Mutating a minibinder against a DUF4258 domain-containing protein

The target is a DUF4258 domain-containing protein from the Parcubacteria group.

Target sequence: MIRFSKHALLKLEQRKIGKNFVFATLEKPDYTTGSLGGRAVVFKKFKTLYMKVIFRRKSDITIVITQYWVKKIQI

Starting binder: DPNDTIAELREQVEDMLVDLDHVAQDSGKYDMDAKREVMRELRGLIKQFPKASTAAEKRALIPSTMKVLNRADRIFNRLLLQAMASDEENQ

Computed backbone of the complex, before any changes:
Amino acid sequence: MIRFSKHALLKLEQRKIGKNFVFATLEKPDYTTGSLGGRAVVFKKFKTLYMKVIFRRKSDITIVITQYWVKKIQI
Amino acid sequence: DPNDTIAELREQVEDMLVDLDHVAQDSGKYDMDAKREVMRELRGLIKQFPKASTAAEKRALIPSTMKVLNRADRIFNRLLLQAMASDEENQ
Repeated sequence: MIRFSKHALLKLEQRKIGKNFVFATLEKPDYTTGSLGGRAVVFKKFKTLYMKVIFRRKSDITIVITQYWVKKIQI
Repeated sequence: DPNDTIAELREQVEDMLVDLDHVAQDSGKYDMDAKREVMRELRGLIKQFPKASTAAEKRALIPSTMKVLNRADRIFNRLLLQAMASDEENQ
């Protein structure tokens, strides 16, 4: 189950990001970082940009914290 | 309810800190200093939230917190734009 934090919902609107990109990135990421402090980062490439999604998990719930487009995967 | 309001503000501040923590850092030094300063202000707010004991004190935190969150969002957007522009010059 995927939920968006209040911050993430606001940023979807402000950054003009469709939820479908976030769902696709969480379901089949091209790159996944390790979990640190209960937070993780996933990336998926769409054409020339990566959708970067930062989320936390609690039990079987995924809570999206924030998302934005990037040109490169930075670690 | 003032307690629900504080919990919502704290969550938004924590999530904004996550946003700032992850934005690309290839931007100019001036923006990195502004990022560091606003993150310090956001962390300072988190320390102030439990010290507000009355409803009036909690309600007073709303406008000051929103002011810092709005500035943090502007700094985030500037850093992201600079990082994307820098990548274009290298390609």

Every structure and outcome here is a computed prediction, and none comes from an assay.

1. Is the Asp19→Gln variant predicted to bind more strongly or more weakly than the starting design, our first incumbent? Result: Far more weakly. From the binder's first helix, Asp19 hydrogen-bonds to the target's His7 and Thr66 and forms a salt bridge with its Arg15. With glutamine, no reliable complex emerges. A longer, neutral amide probably cannot sustain this network, so Asp19 stays.

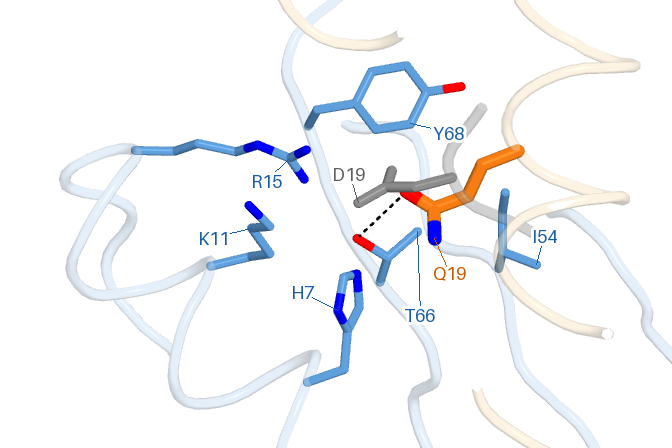
Asp19→Gln, with the old side chain in gray, the new one in orange and target residues, including His7, Arg15 and Thr66, in blue. Dashes in these pictures mark polar contacts in a single prediction; some don't hold up in repeat predictions, and the text doesn't count them.

2. What does Gln12→Asp/Asp15→Arg/Val18→Thr/Glu88→Lys do to predicted affinity? Result: It lowers it sharply, and the binder has no dependable placement. In the incumbent, Gln12 rests against the target's Lys6, Asp15 hydrogen-bonds to its Ser5, Val18 lies on its Arg39, Ile54 and Ile65, and Glu88 pairs with its Lys71. Turning two acids into bases plausibly repels this positively charged surface, though no mutation can be singled out.

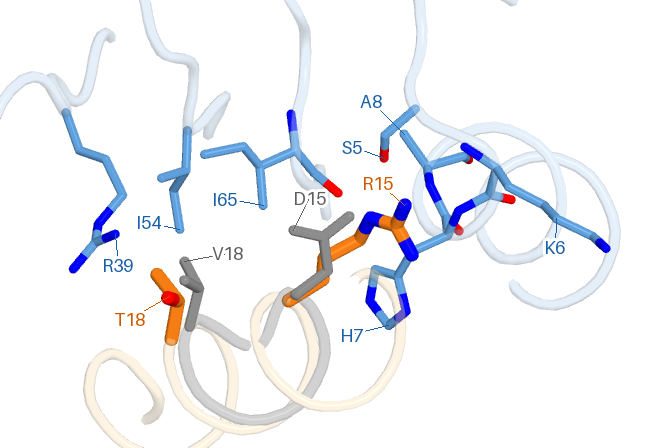
Asp15→Arg and Val18→Thr, laid onto the earlier pose, near target Ser5, His7, Ile54 and Ile65.

3. How does predicted affinity change with Asp26→Glu? Result: It rises. Asp26, further along the first helix, only grazes the target's Gln74. Glutamate forms a salt bridge with the target's Lys52, hydrogen-bonds to its Tyr68 and lies against Tyr68 and Val70. The extra methylene seems to let one side chain combine polar bonds with packing. This variant becomes the incumbent.

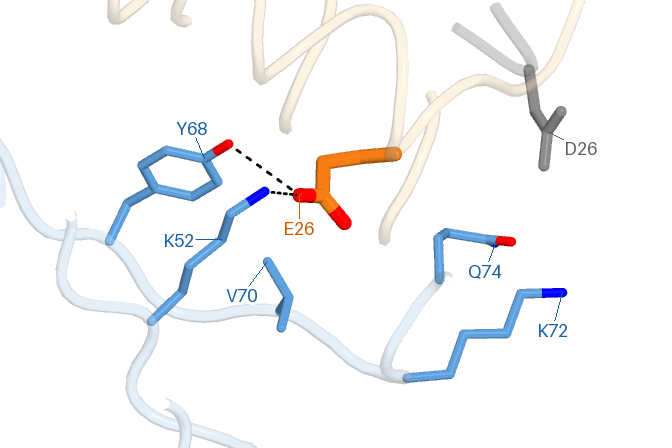
Asp26→Glu, with the old binder laid onto the new pose, near target Lys52, Tyr68 and Val70.

4. Is the Glu8→Asp variant a stronger or weaker predicted binder than the incumbent? Result: Neither, it is about on par. Glu8, early in the first helix, packs against the target's Lys6 and forms a salt bridge with it, while the shorter aspartate hardly reaches. That ion pair apparently contributes little, perhaps because water competes for both charges. The incumbent keeps Glu8.

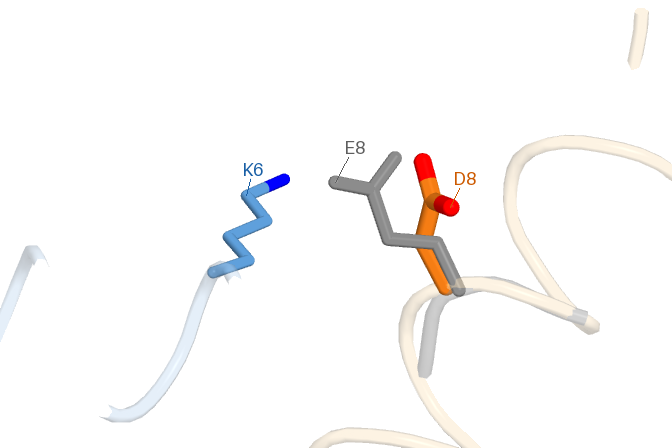
Glu8→Asp beside target Lys6.

5. What happens to predicted affinity with Gln12→His/Val13→Ile/Val18→Thr/Gln25→His? Result: It drops steeply. On the target, His12 trades contact with Lys6 for a hydrogen bond to His7, Thr18 bonds to Arg39 and His25 bonds to Gln74. Binder position 13 makes no lasting contact either way. However, Thr18 brings a hydroxyl beside the target's nonpolar Ile54 and Ile65, and the binder's Glu26 loses its hold on Tyr68. Either could outweigh the new bonds, and the set is discarded.

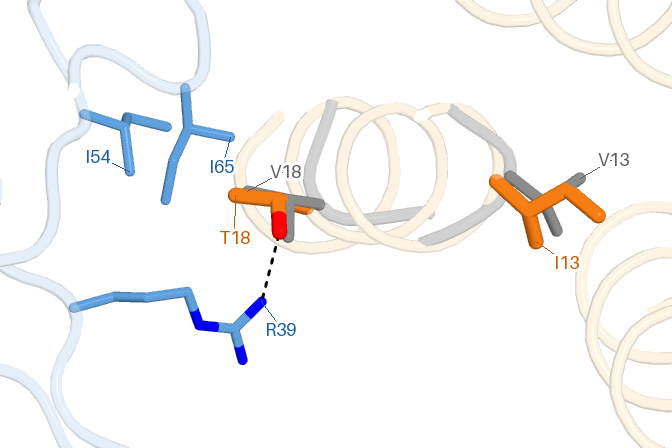
Val18→Thr and Val13→Ile, with target Arg39, Ile54 and Ile65.

6. What change in predicted affinity follows Leu17→Phe/Glu26→Asp/Asn70→Gln/Leu80→Lys? Result: A large fall. Asp26 here retains the bonds to the target's Lys52 and Tyr68 but gives up packing on Tyr68 and Val70. Lys80, in the third helix, leans on Tyr68 as leucine does, while adding positive charge near a basic surface. Binder positions 17 and 70 have no steady contact before or after. The lost packing may matter, but its share is unknown, and the incumbent stands.

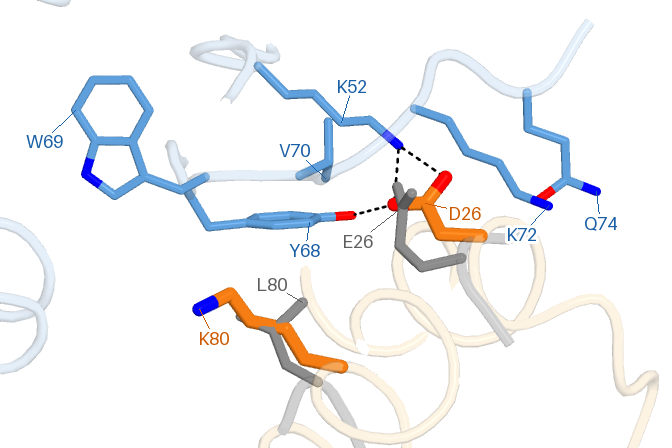
Glu26→Asp and Leu80→Lys, with target Lys52, Tyr68, Trp69 and Val70.

7. Does the model make the Glu26→Ser variant a stronger or weaker binder? Result: Weaker. Serine loses all of glutamate's contacts with the target's Lys52, Tyr68 and Val70, presumably because it is short and uncharged. The binder's His22 gains a backbone hydrogen bond with Lys52, which evidently does not compensate. Glu26 remains.

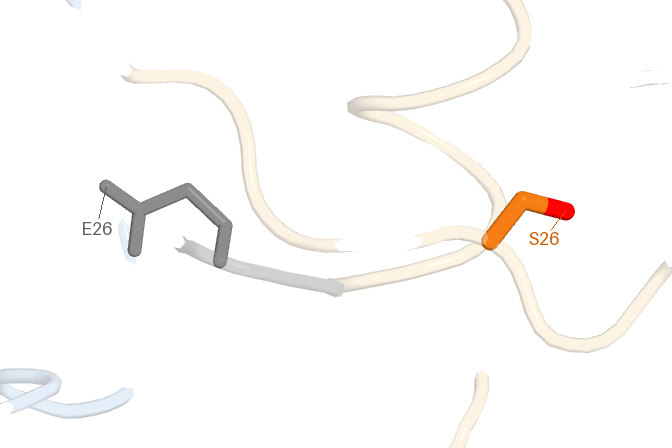
Glu26→Ser, with the old binder laid onto the new pose and no target residue close enough to draw.

8. What does Glu8→Ile/Asp15→Asn/Asp19→Phe/Met84→Ile do to modelled affinity? Result: It lowers it greatly, leaving no trustworthy pose. The variant removes acids facing the target's Lys6, Ser5 and Arg15, and replaces Met84, which makes a backbone hydrogen bond with the target's Lys71. Given variant 1, Phe19 is the leading suspect, since its ring cannot reproduce aspartate's polar bonds, but the others may contribute. None is kept.

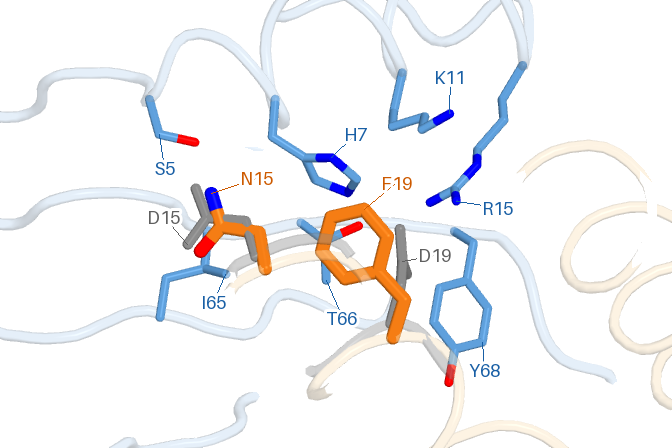
Asp19→Phe and Asp15→Asn, laid onto the earlier pose, near target Ser5, His7, Arg15 and Thr66.

9. How does predicted affinity respond to Asp73→Val? Result: It falls a long way. Asp73, in the third helix, forms a salt bridge with the target's Lys11, and with valine the complex cannot be modelled with confidence. Valine offers the lysine no polar partner, and its branched shape suits helices poorly, so both contact and helix may suffer. The mutation is dropped.

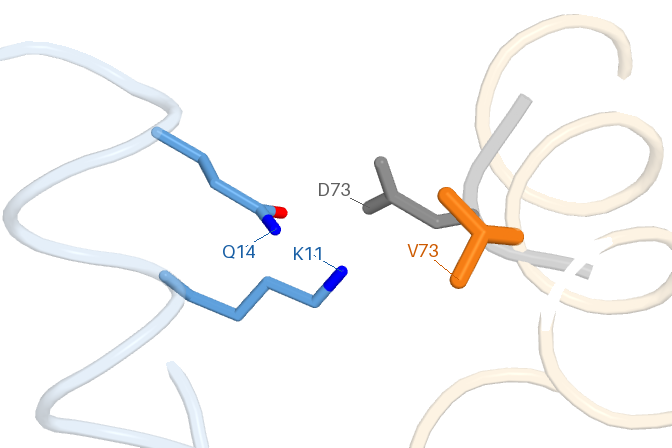
Asp73→Val beside target Lys11 and Gln14.

10. Is the Phe76→Arg variant expected to bind more strongly or more weakly than the incumbent? Result: Much more weakly, with no credible pose. Phe76 extends from the third helix to pack against the target's Arg15 and Tyr68. An aromatic ring suits both neighbours, whereas arginine would put one positive charge beside another. Lost packing and repulsion are both likely causes, and Phe76 stays.

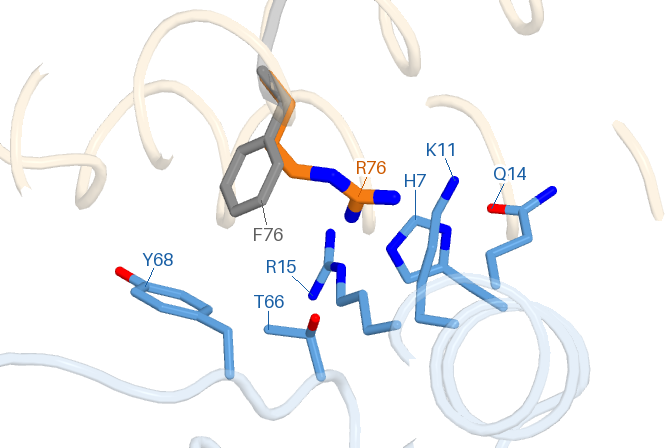
Phe76→Arg, laid onto the earlier pose, near target Lys11, Arg15 and Tyr68.

11. What does Asp15→Tyr/Asp73→Asn/Leu80→Asn/Gln82→Ala do to predicted affinity? Result: It raises it. Tyr15 gives up aspartate's hydrogen bond to the target's Ser5 and packs across Ser5, His7 and Ile65. Asn73 replaces the salt bridge to the target's Lys11 with a hydrogen bond, suggesting that a polar partner can suffice. Asn80 still touches the target's Tyr68 and adds a hydrogen bond to the backbone of its Trp69. Position 82 stays clear of the target. Elsewhere, the binder's Gln12, Val18 and Met84 lose contacts with Lys6, Arg39 and Lys71, respectively. Credit belongs to the set, which passes whole into the new incumbent.

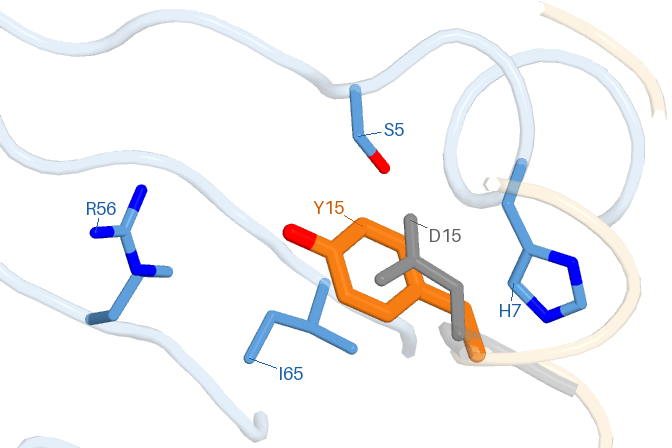
Asp15→Tyr, with target Ser5, His7, Arg56 and Ile65.

12. Which way does predicted affinity move with Asp19→Glu/His22→Tyr/Asn80→Asp/Gln91→Asp? Result: Far downward. Glu19 preserves aspartate's bonds to the target's His7, Arg15 and Thr66. Tyr22 adds packing on the target's Val41 but lacks histidine's hydrogen bond to Lys52. Asp80 scarcely touches Tyr68 and Trp69, and the terminal position 91 remains free. The binder's Val18 also slips off Ile65, while picking up Arg39. Longer or bulkier side chains may be shifting the first helix, but the cause is not isolated. The incumbent holds.

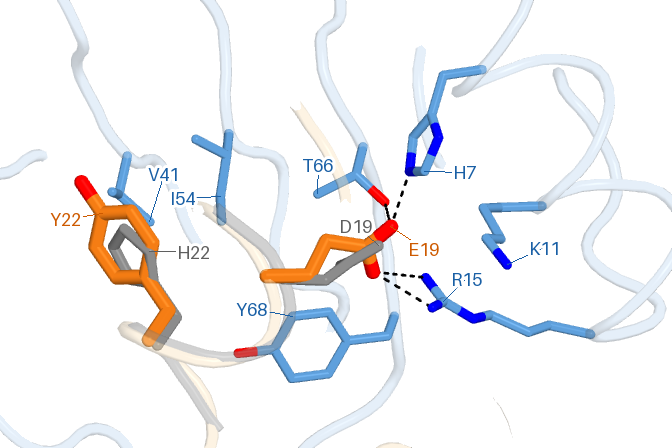
Asp19→Glu and His22→Tyr, with target His7, Arg15, Val41, Ile54 and Thr66.

13. Is the Glu8→Lys/Asp19→Asn/Glu26→Asp/Phe76→Tyr variant a stronger or weaker binder in the prediction? Result: Far weaker, and its placement is uncertain. These mutations look mostly conservative, yet Asn19 removes the charge paired with the target's Arg15, Asp26 shortens the side chain packed on its Tyr68, and Tyr76 adds a hydroxyl near both. Lys8 also reverses the charge facing the target's Lys6. Several penalties may be accumulating, and all are set aside.

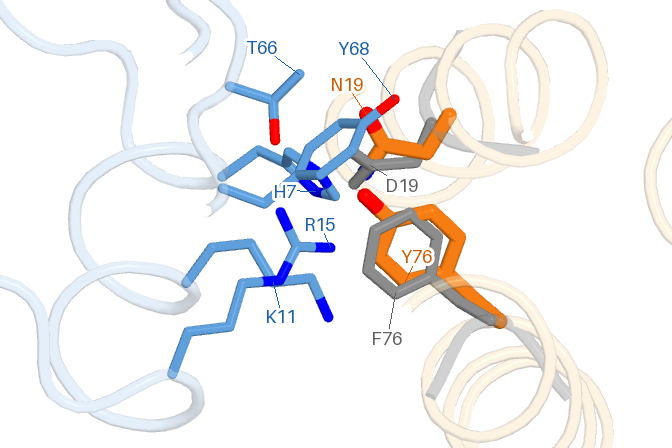
Asp19→Asn and Phe76→Tyr, laid onto the earlier pose, near target His7, Arg15, Thr66 and Tyr68.

14. What does Asp19→Tyr do to computed affinity? Result: It lowers it heavily. The binder adopts a different pose, with Tyr19 against the target's Ile2 and Phe23 and hydrogen-bonded to its Glu27. The bonds to His7, Arg15 and Thr66 are gone. A bulky, neutral ring probably cannot fill aspartate's role, and the new contacts appear a poor substitute. Asp19 is retained.

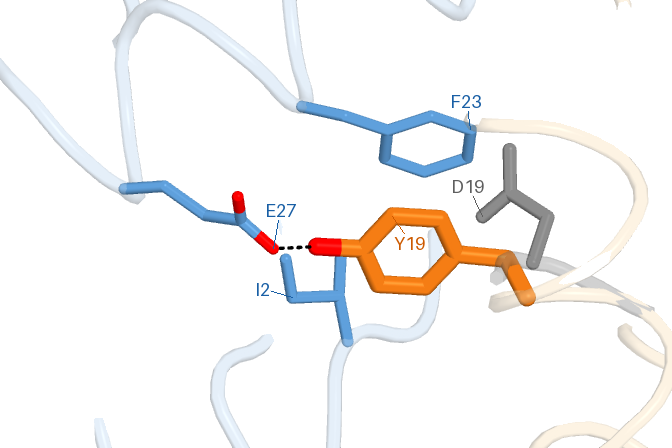
Asp19→Tyr, with the old binder laid onto the new pose, near target Ile2, Phe23 and Glu27.

15. How does predicted affinity change with Glu8→Lys/Glu11→Phe/Met16→Thr/Asn73→Arg? Result: It falls sharply. Lys8 sits close to the like charge of the target's Lys6, and Phe11 loses glutamate's hydrogen bond to that residue's backbone. Thr16 only brushes the target's His7, where methionine packs, and Arg73 no longer bonds to its Lys11. The binder's His22 and Glu26 also lose hydrogen bonds to Lys52 and Tyr68. Added positive charge and reduced packing plausibly loosen the whole interface, so the incumbent stays.

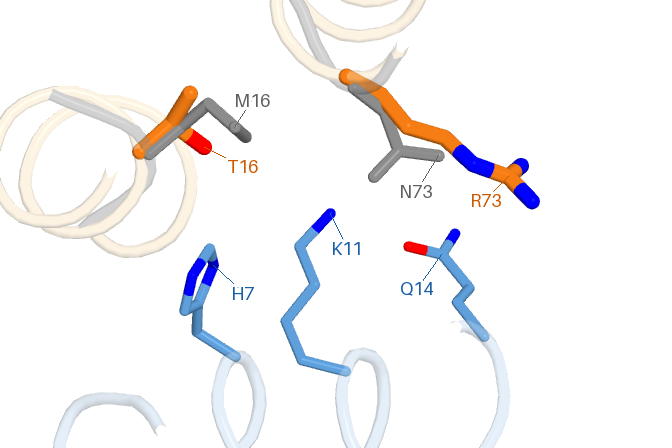
Asn73→Arg and Met16→Thr, with target His7, Lys11 and Gln14.

16. Is the Gln91→Met variant predicted to be a stronger or weaker binder? Result: Neither, it is roughly level with the incumbent. This residue ends the binder's tail, and neither side chain engages the target consistently. A nonpolar group presumably gains nothing without a surface to pack on, and Gln91 is kept.

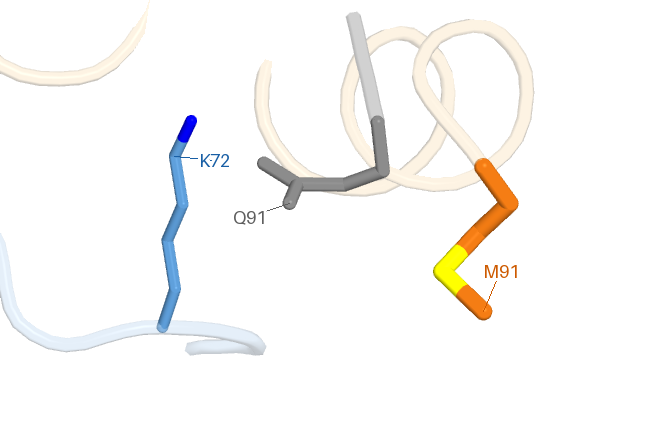
Gln91→Met, with target Lys72.

17. What does Ile46→Glu do to predicted affinity? Result: It raises it. Position 46 lies in the second helix and makes no steady target contact with either residue, while the binder's Glu88 loses its salt bridge to the target's Lys71. The contacts do not explain the gain. Extra negative charge may attract the basic target from a distance, but that is conjecture. This variant becomes the incumbent.

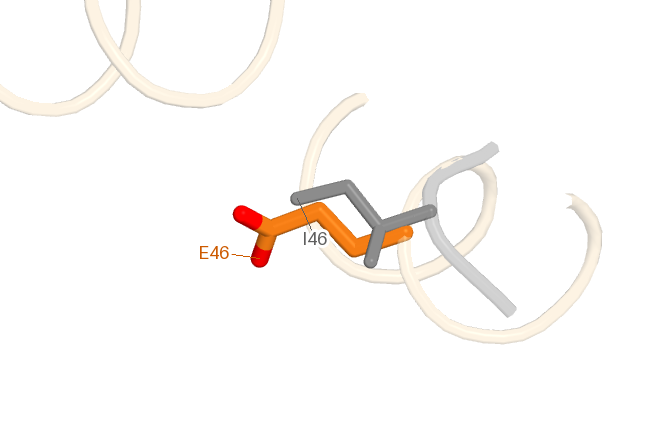
Ile46→Glu, with no target residue close enough to draw.

The best design overall carries Asp15→Tyr/Asp26→Glu/Ile46→Glu/Asp73→Asn/Leu80→Asn/Gln82→Ala. It has a confidently modelled interface and is predicted to bind far better than the start.

Final binder: DPNDTIAELREQVEYMLVDLDHVAQESGKYDMDAKREVMRELRGLEKQFPKASTAAEKRALIPSTMKVLNRANRIFNRLNLAAMASDEENQ

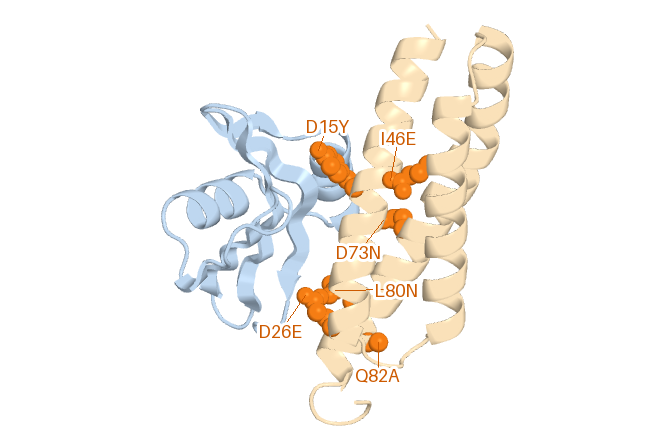
The whole final complex, with the target in pale blue, the binder in pale orange and side chains that differ from the start as orange spheres.

What, then, does this target want? On the binder's first helix, the predictions favor aspartate at 19, bonded to the target's His7, Arg15 and Thr66, and glutamate at 26, which pairs with its Lys52 while packing on Tyr68. Around them, the best design has Tyr15 and Met16 against the target's His7, nonpolar Val18 on its Ile54 and Ile65, and His22 bonded to its Lys52, although these positions are only tested in combinations.

On the third helix, the predictions favor phenylalanine at 76 against the target's Arg15 and Tyr68, and a polar partner at 73 for its Lys11. Asparagine at 80, reaching the target's Trp69 backbone, belongs to an improving set. Shortening the acid at 8 or placing methionine at 91 makes little predicted difference, while glutamate at 46 helps for reasons unresolved.

The predictions disfavor replacing Asp19, shortening Glu26, putting valine at 73, and adding lysine or arginine opposite the target's many positive charges.